The target is a bacterial protein annotated as S23 ribosomal protein.

Target sequence: MAQDLDIWKDARSLCRVVFAVTSKGLFCRDYRFKDQIRASSGSIMDNIAEGFERGGNKEFIQFLAIAEGPCGETRSQAYRAFDFKYIKQEDLREILDRTMSLSKRISGFISYLKKSTYKGSKYANPKP

Starting minibinder, 67 residues: DESLRELRAEFLAALRNLPSRFSPEEVEEIRRALDRDRSFSEVFRLMRRILRANGFRKLHEFFLAAQ

Modelled complex:
């Protein structure tokens, strides 16, 4: 229960980091790219929320798996921003570390939900 | 349940950070709606419903605007 909200909070925190780095310097003037990376990192947060909204662990697993794509997208964009000299090495490393941590947490939570769904735990039928 | 309380508090705090978009009366009405016994699913569904009705399509856009 608390761990599932932690994943959403971590995604929100990543969105704040992306917003901060895209709000300054040359990055903030590249309107299309900053909107792209803000949207990609935001999709992680939003897909986790979508998973919460759907009834059932199978649907939650589905949306958690969908959130993994935007994690990779955000990492690719962070490398591109670094190559464009929009962010420094420290910013790149922070975004890489956060997206890797999110990917691991999402995968772990998917595994937890699969065990619950298969074995009929109390989370297999979320309350309306 | 402590996690649900945190989520509700963070959402209410975010609404209060946008007084031009959400009046104190609206925030209090929303607070009362959130005080009901709800699951994470119901809270996120309610949040999306409220935000959609007020012109926010994406959850992340609302929270960024409210910081």
């Amino acid at each position: 229960m608390a761990q599932d909200l932690d994943i959403w909070k971590d995604a929100r925190s990543l969105c704040r980091v992306v917003f901060a780095v895209t709000s300054k310097g040359l990055f903030c003037r590249d309107y299309r790219f900053k909107d792209q990376i803000r949207a990609s990192s935001g999709s992680i947060m939003d897909n986790i929320a979508e998973g919460f909204e759907r009834g059932g662990n199978k649907e939650f697993i589905q949306f958690l798996a969908i959130a993994e794509g935007p994690c990779g997208e955000t990492r690719s964009q962070a490398y591109r921003a670094f190559d464009f000299k929009y962010i420094k090495q420290e910013d790149l490393r922070e975004i890489l570390d956060r997206t890797m941590s999110l990917s691991k947490r999402i995968s772990g939570f998917i595994s937890y939900l699969k065990k619950s769904t298969y074995k009929g735990s109390k989370y297999a039928n979320p309350k309306p | 349940d402590e996690s649900l309380r945190e989520l509700r508090a963070e959402f209410l705090a975010a609404l209060r950070n946008l007084p031009s978009r959400f009046s104190p009366e609206e925030v209090e009405e929303i607070r009362r709606a959130l005080d009901r016994d709800r699951s994470f699913s119901e809270v996120f569904r309610l949040m999306r419903r409220i935000l959609r009705a007020n012109g926010f399509r994406k959850l992340h856009e609302f929270f960024l605007a409210a910081q």

The site is mostly helical. Target Leu5, Trp8, Met45, Ala49 and Phe52 form a hydrophobic patch, bordered by basic Lys9 and Arg12 and acidic Asp46, Glu50 and Glu53. The binder meets it with helices 1, 3 and 4. Nothing here is measured: the structures are predicted, and each outcome comes from comparing how the modelled interfaces score. Every mutant is built on, and judged against, the best design so far, called the incumbent.

## Mutant 1

E6R/F63L is expected to reduce affinity. Binder Glu6 forms a salt bridge with target Lys9, and binder Phe63 rests against target Trp8, Arg12 and Met45. The mutant has no reliable pose, so charge repulsion and lost aromatic surface are only plausible causes.

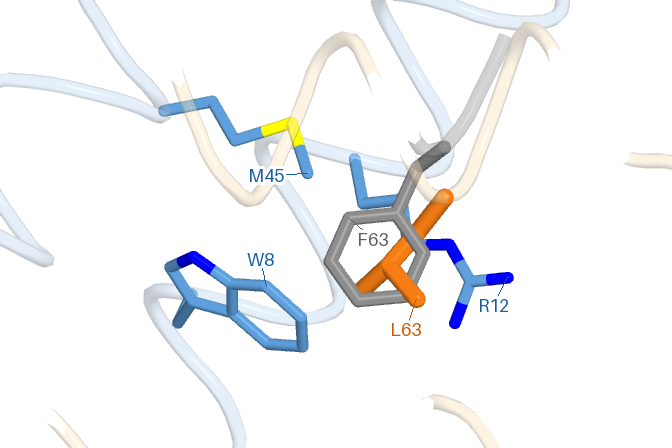
F63L overlaid on the earlier pose, with the old side chain gray, the new one orange, and target Trp8, Arg12 and Met45 blue. Here and below, any dashes link polar atoms that lie close in one sampled model; a bond that most other predictions lack is treated as absent in the text.

## Mutant 2

With L7F/R48L, predicted affinity decreases. Binder Leu7 fits against target Leu5 and Trp8, while binder Arg48 pairs with target Glu50 and Glu53. Leucine cannot keep those salt bridges and phenylalanine may crowd its neighbours, though the mutant's placement is uncertain.

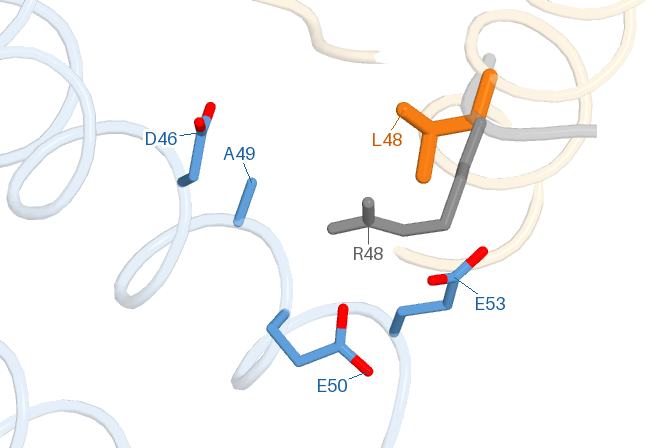
R48L beside target Asp46, Ala49, Glu50 and Glu53.

## Mutant 3

S3A/F44K is predicted to destabilize the complex. Binder Ser3 touches target Leu5, and binder Phe44 sits among target Trp8, Ala49 and Phe52. Burying a lysine there would probably be costly, but no dependable pose emerges and neither substitution is isolated.

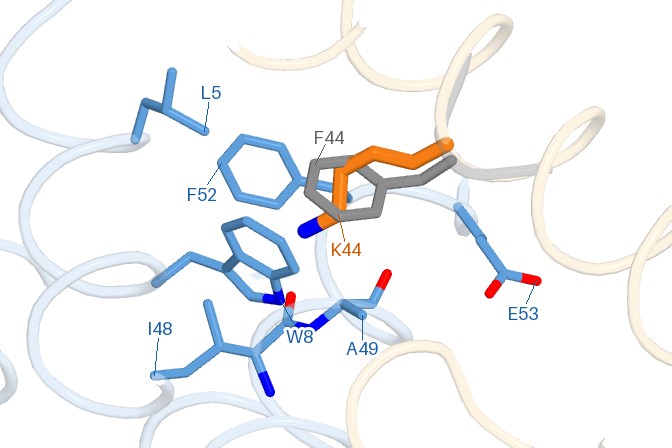
F44K overlaid on the earlier pose, near target Trp8, Ala49 and Phe52.

## Mutant 4

S39T alone lowers predicted affinity. Binder Ser39 lies in the loop before helix 3 and has no consistent target partner. The threonine version cannot be placed with confidence, and the contacts do not explain the loss.

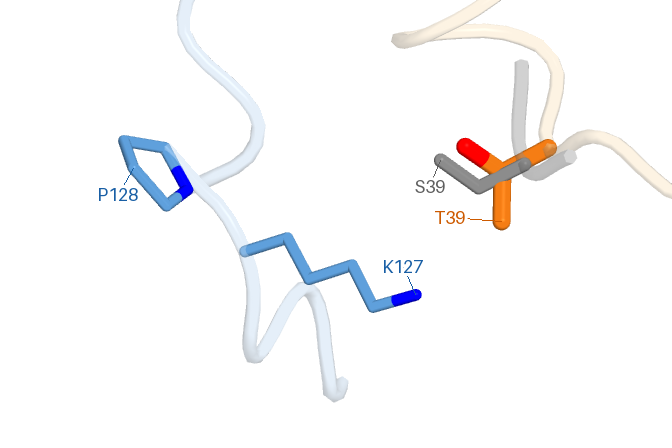
S39T with target Lys127 and Pro128.

## Mutant 5

R45V/L64R is expected to reduce affinity. Binder Arg45 hydrogen-bonds to the backbone of target Glu53, and binder Leu64 leans on target Cys15 and Phe19. The new contacts are unresolved, but valine's side chain cannot make that bond, and arginine adds length and positive charge near target Arg12 and Arg16.

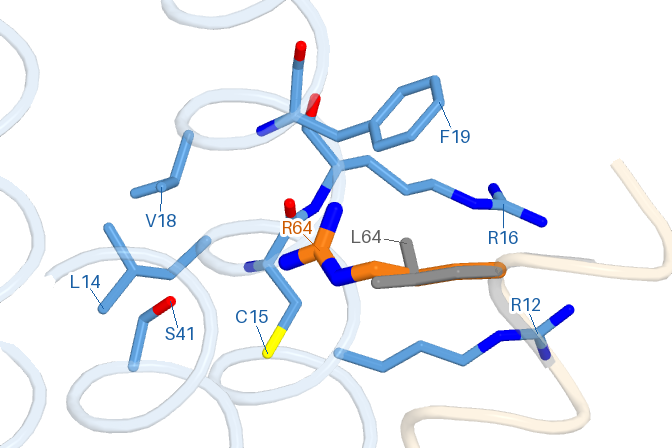
L64R overlaid on the earlier pose, among target Arg12, Cys15, Arg16 and Phe19.

## Mutant 6

Predicted affinity decreases with E10D/F44M. The pair shortens binder Glu10, which bridges to target Arg12, and swaps the ring of binder Phe44 for a flexible chain. Either could loosen the fit; the pose is too uncertain to say which.

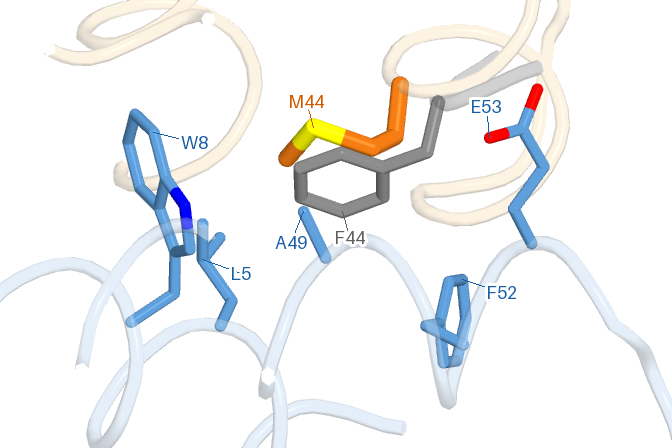
F44M near target Leu5, Trp8, Ala49 and Phe52.

## Mutant 7

R45T/H60K is predicted to destabilize the complex. Binder His60 lies against target Gly42 and Met45 and hydrogen-bonds to target Asp46. Lysine might complement that acid but lacks the flat ring, while binder Thr45 may fall short of target Glu53. No trustworthy pose tests either idea.

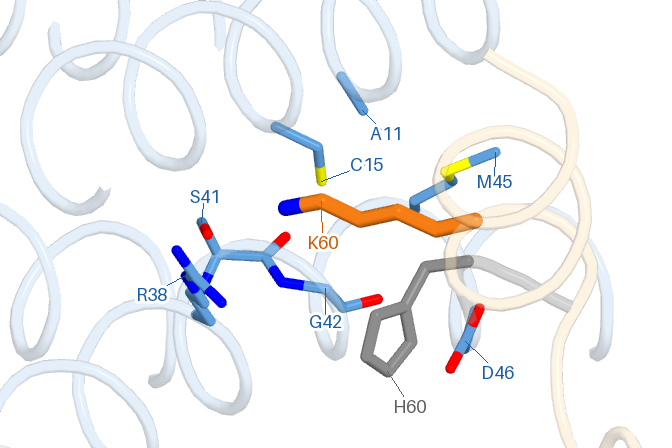
H60K overlaid on the earlier pose, near target Gly42, Met45 and Asp46.

## Mutant 8

For F40K/R48Y, predicted affinity falls. Binder Phe40 covers target Met1, Leu5 and Phe52, a nonpolar surface likely ill suited to lysine. Tyrosine also removes the charge that binder Arg48 offers target Glu50 and Glu53. Where the mutant sits is unclear.

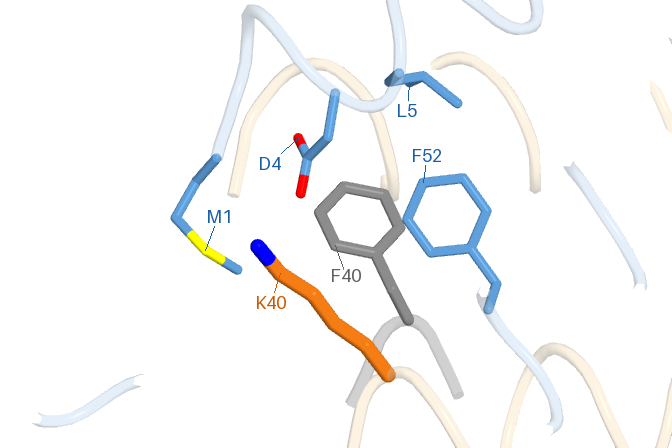
F40K overlaid on the earlier pose, with target Met1, Asp4, Leu5 and Phe52.

## Mutant 9

E6L/F44W is expected to reduce affinity. Leucine gives up the salt bridge to target Lys9. Tryptophan keeps binder position 44 aromatic but may be too large for the space by target Trp8 and Phe52, a guess in the absence of a settled pose.

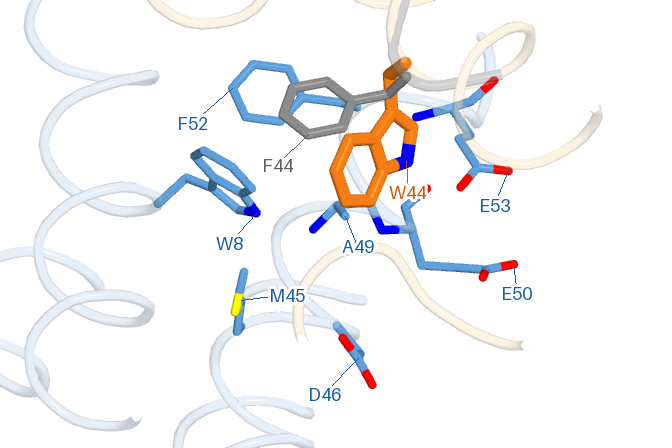
F44W overlaid on the earlier pose, among target Trp8, Met45, Ala49 and Phe52.

## Mutant 10

E6Q/F44M is predicted to destabilize the complex, leaving the starting design as the incumbent. Glutamine removes the charge facing target Lys9, and methionine removes the ring beside target Trp8. Placement is unreliable, but losses with every replacement of binder Phe44 suggest that it matters, although each came with another substitution.

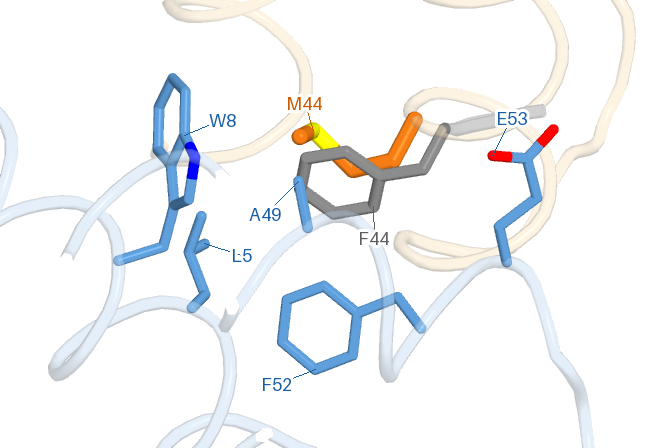
F44M with target Trp8, Ala49, Phe52 and Glu53.

## Mutant 11

L64Q is expected to enhance affinity greatly, and this mutant becomes the incumbent. Binder Leu64 touches target Cys15 and Phe19; glutamine keeps only the Phe19 contact, and binder Gln67 now reaches that ring too. A polar side chain may suit this edge of the site and let the binder's C-terminus settle, though such a small change in contacts hardly explains the size of the gain.

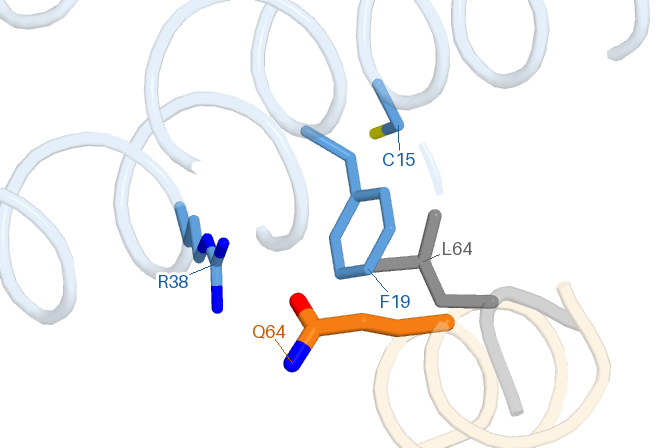
L64Q beside target Cys15, Phe19 and Arg38.

## Mutant 12

With S3L/H60N, predicted affinity decreases sharply. In the incumbent, binder His60 rests on target Gly42 and hydrogen-bonds to target Asp46. Asparagine may not reproduce that geometry, and leucine adds bulk beside target Leu5. The mutant lacks a credible pose, so the cause stays open.

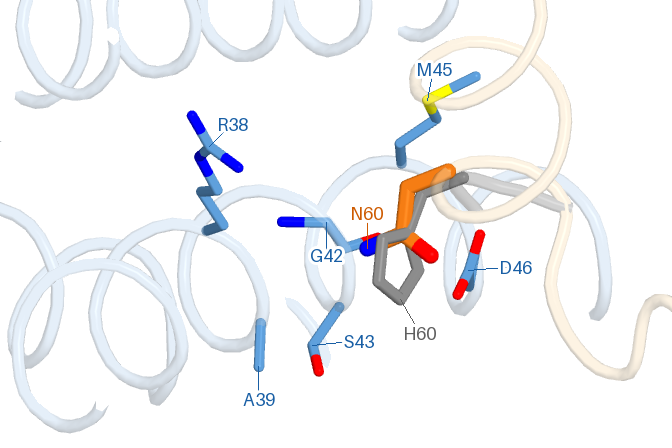
H60N overlaid on the earlier pose, near target Ala39, Gly42 and Asp46.

## Mutant 13

E10D/L59F is predicted to stabilize the complex, and both substitutions carry forward. Binder Asp10 keeps the salt bridge to target Arg12 and also lies against it. Where binder Leu59 touches target Trp8, Phe59 instead meets target Ala49 and makes a backbone hydrogen bond to target Asp46. Binder Phe40 also picks up target Asp4. The larger ring may seat helix 4 better, but the credit belongs to the pair.

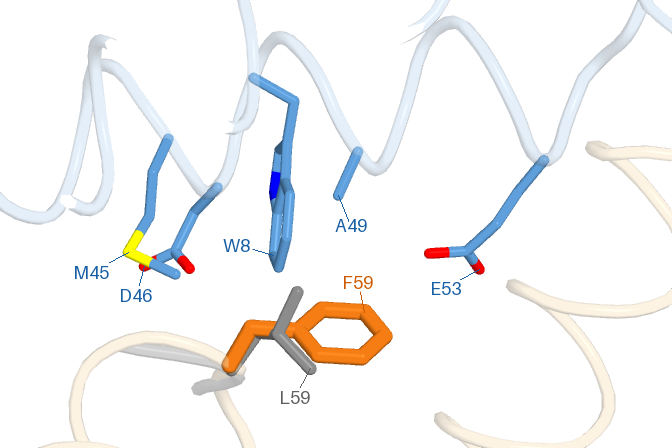
L59F among target Trp8, Met45, Asp46 and Ala49.

## Mutant 14

F63V/Q64Y is expected to reduce affinity. Binder Val63 retains target Met45 but loses Trp8 and Arg12, and binder Phe40 leaves target Asp4. Binder Tyr64 keeps target Phe19, adds Cys15 and Arg38, and hydrogen-bonds to the target's Ser41 and Arg38 backbone. These peripheral gains apparently fail to offset thinner packing at the centre.

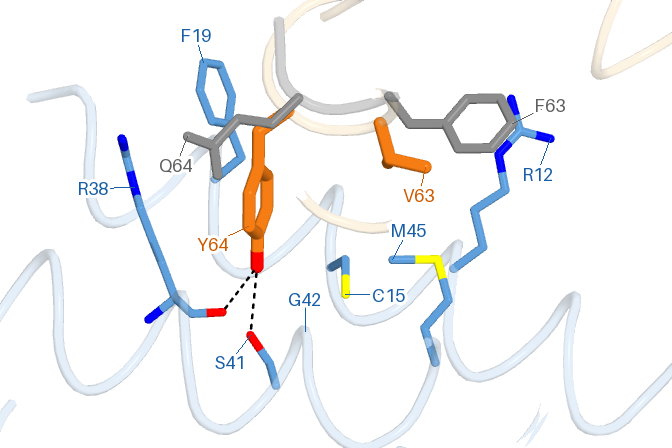
F63V/Q64Y with target Arg12, Cys15, Phe19, Arg38, Ser41 and Met45.

## Mutant 15

Predicted affinity increases with S39T/Q64D, making this the incumbent. Binder Thr39 drops a contact that Ser39 has by now formed with target Pro126, while binder Asp64 stays against target Phe19. Binder Phe40 loses target Asp4, and binder Ser41 loses its hydrogen bond to the target's Glu53 backbone.

These contacts do not account for the gain. Aspartate may suit the nearby target arginines, although no salt bridge appears. S39T alone was unfavorable, but in a different background, so Q64D cannot take sole credit.

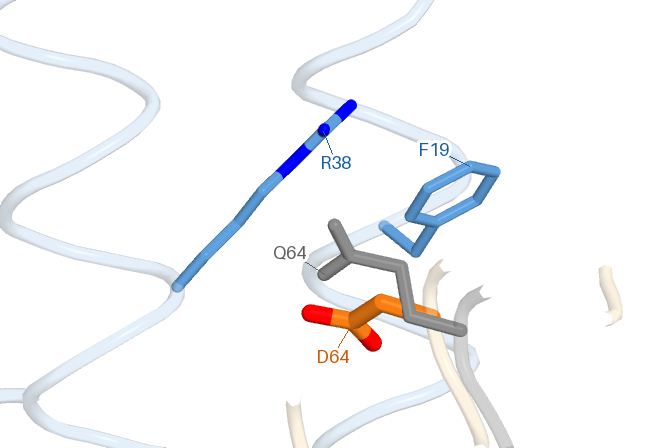
Q64D beside target Phe19 and Arg38.

## Mutant 16

S20D/K58S is predicted to destabilize the complex strongly. Both positions lie in binder loops: residue 20 has no lasting target contact in either form, and residue 58 only grazes target Asp46 before and after. Binder Ser41 regains its bond to target Glu53. Nothing in these contacts explains the drop.

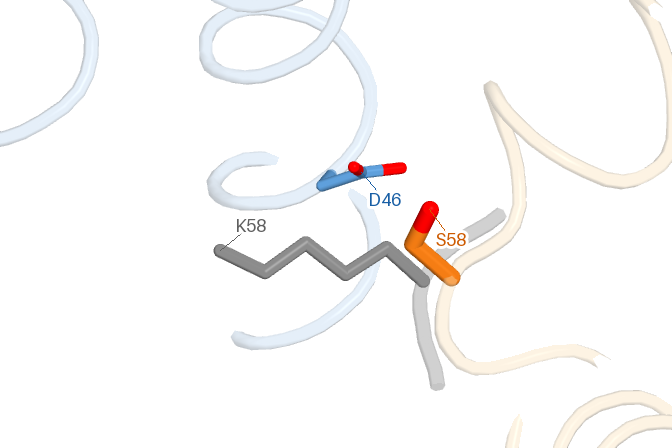
K58S near target Asp46.

## Mutant 17

K58S by itself is expected to reduce affinity greatly, so S20D is not needed for such a loss. Serine, like lysine, only skims target Asp46, and binder Ser41 and Phe44 even gain contacts with target Glu53. Lysine may supply longer-range attraction to the acidic patch or support the loop before helix 4.

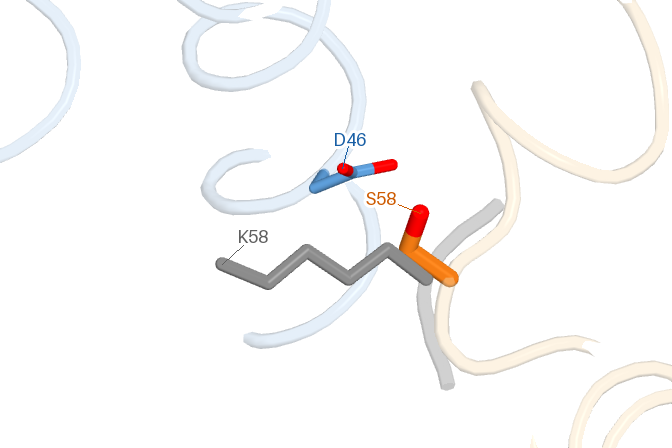
K58S with target Asp46.

## Mutant 18

S3A/F63Y brings a large decrease in predicted affinity. The binder adopts a different pose: its residue 63 leaves target Trp8, Arg12 and Met45 for the target's own Gln62 and Phe63, and its residue 3 leaves target Leu5 and just brushes Ala65. The added hydroxyl may be hard to accommodate at the original site, though it is not tested alone.

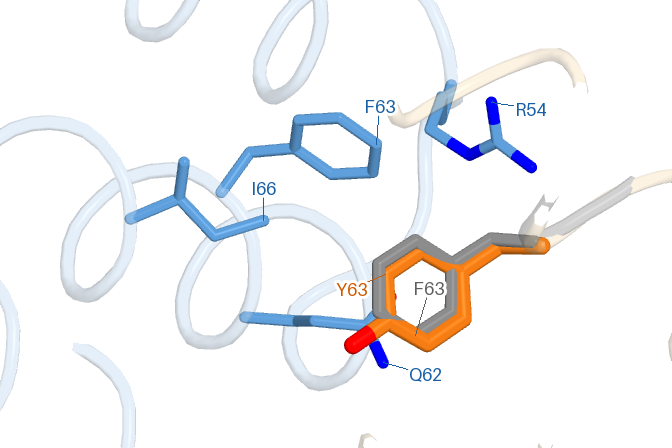
F63Y with the old binder overlaid on the new pose, near target Arg54, Gln62, Phe63 and Ile66.

## Mutant 19

S3A/L15A leaves predicted affinity essentially unchanged, and the incumbent stays. Binder Ala3 touches target Leu5 as serine does, binder residue 15 still has no regular partner, and binder Ser41 recovers its bond to target Glu53. This apparent tolerance of Ala3 points to F63Y as the likelier cause of the previous loss.

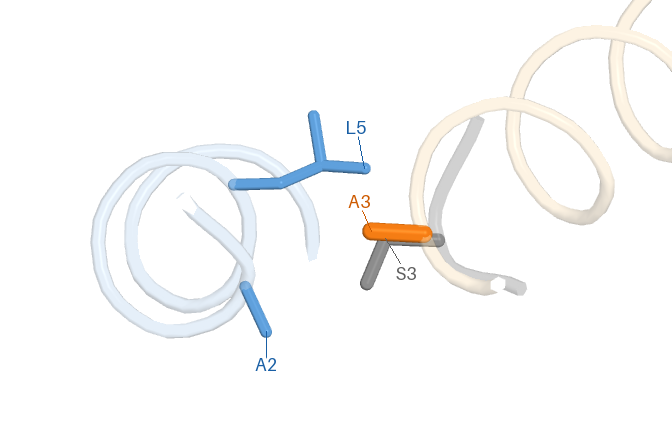
S3A beside target Ala2 and Leu5.

## The resulting design

The best design carries E10D/S39T/L59F/L64D. Its interface is modelled with confidence, and its predicted affinity is far above that of the start.

Final sequence: DESLRELRADFLAALRNLPSRFSPEEVEEIRRALDRDRTFSEVFRLMRRILRANGFRKFHEFFDAAQ

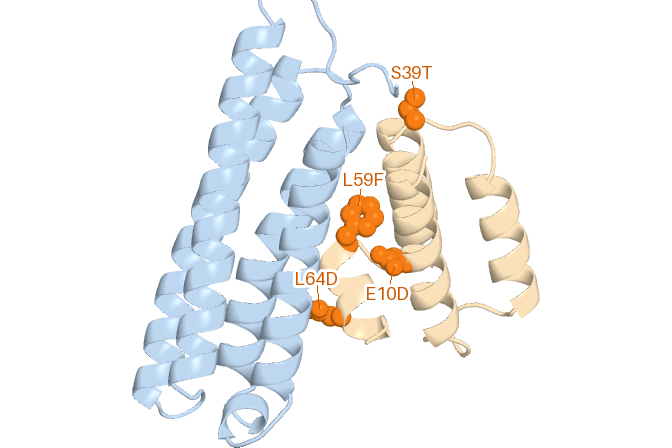
The whole final complex, with the target pale blue, the binder pale orange and the side chains changed from the start as orange spheres.

## What this target wants

The predictions favor a nonpolar centre, with binder Leu7, Phe40, Phe44, Phe59 and Phe63 covering target Leu5, Trp8, Met45, Ala49 and Phe52. Around it they favor complementary charge: acids at binder positions 6 and 10 for target Lys9 and Arg12, and binder Arg48 for target Glu50 and Glu53. Hydrogen bonds run from binder His60 to target Asp46, and from binder Ser41 and Arg45 to the target backbone.

The clearest evidence, from single substitutions, favors keeping binder Lys58 despite its marginal contact, and glutamine over leucine at binder position 64, where aspartate also does well alongside Thr39. Paired substitutions argue more tentatively against replacing binder Phe40, Phe44, His60 or Phe63, even with another aromatic at 44 or 63, and against removing the salt bridges or trading central packing for contacts at the rim.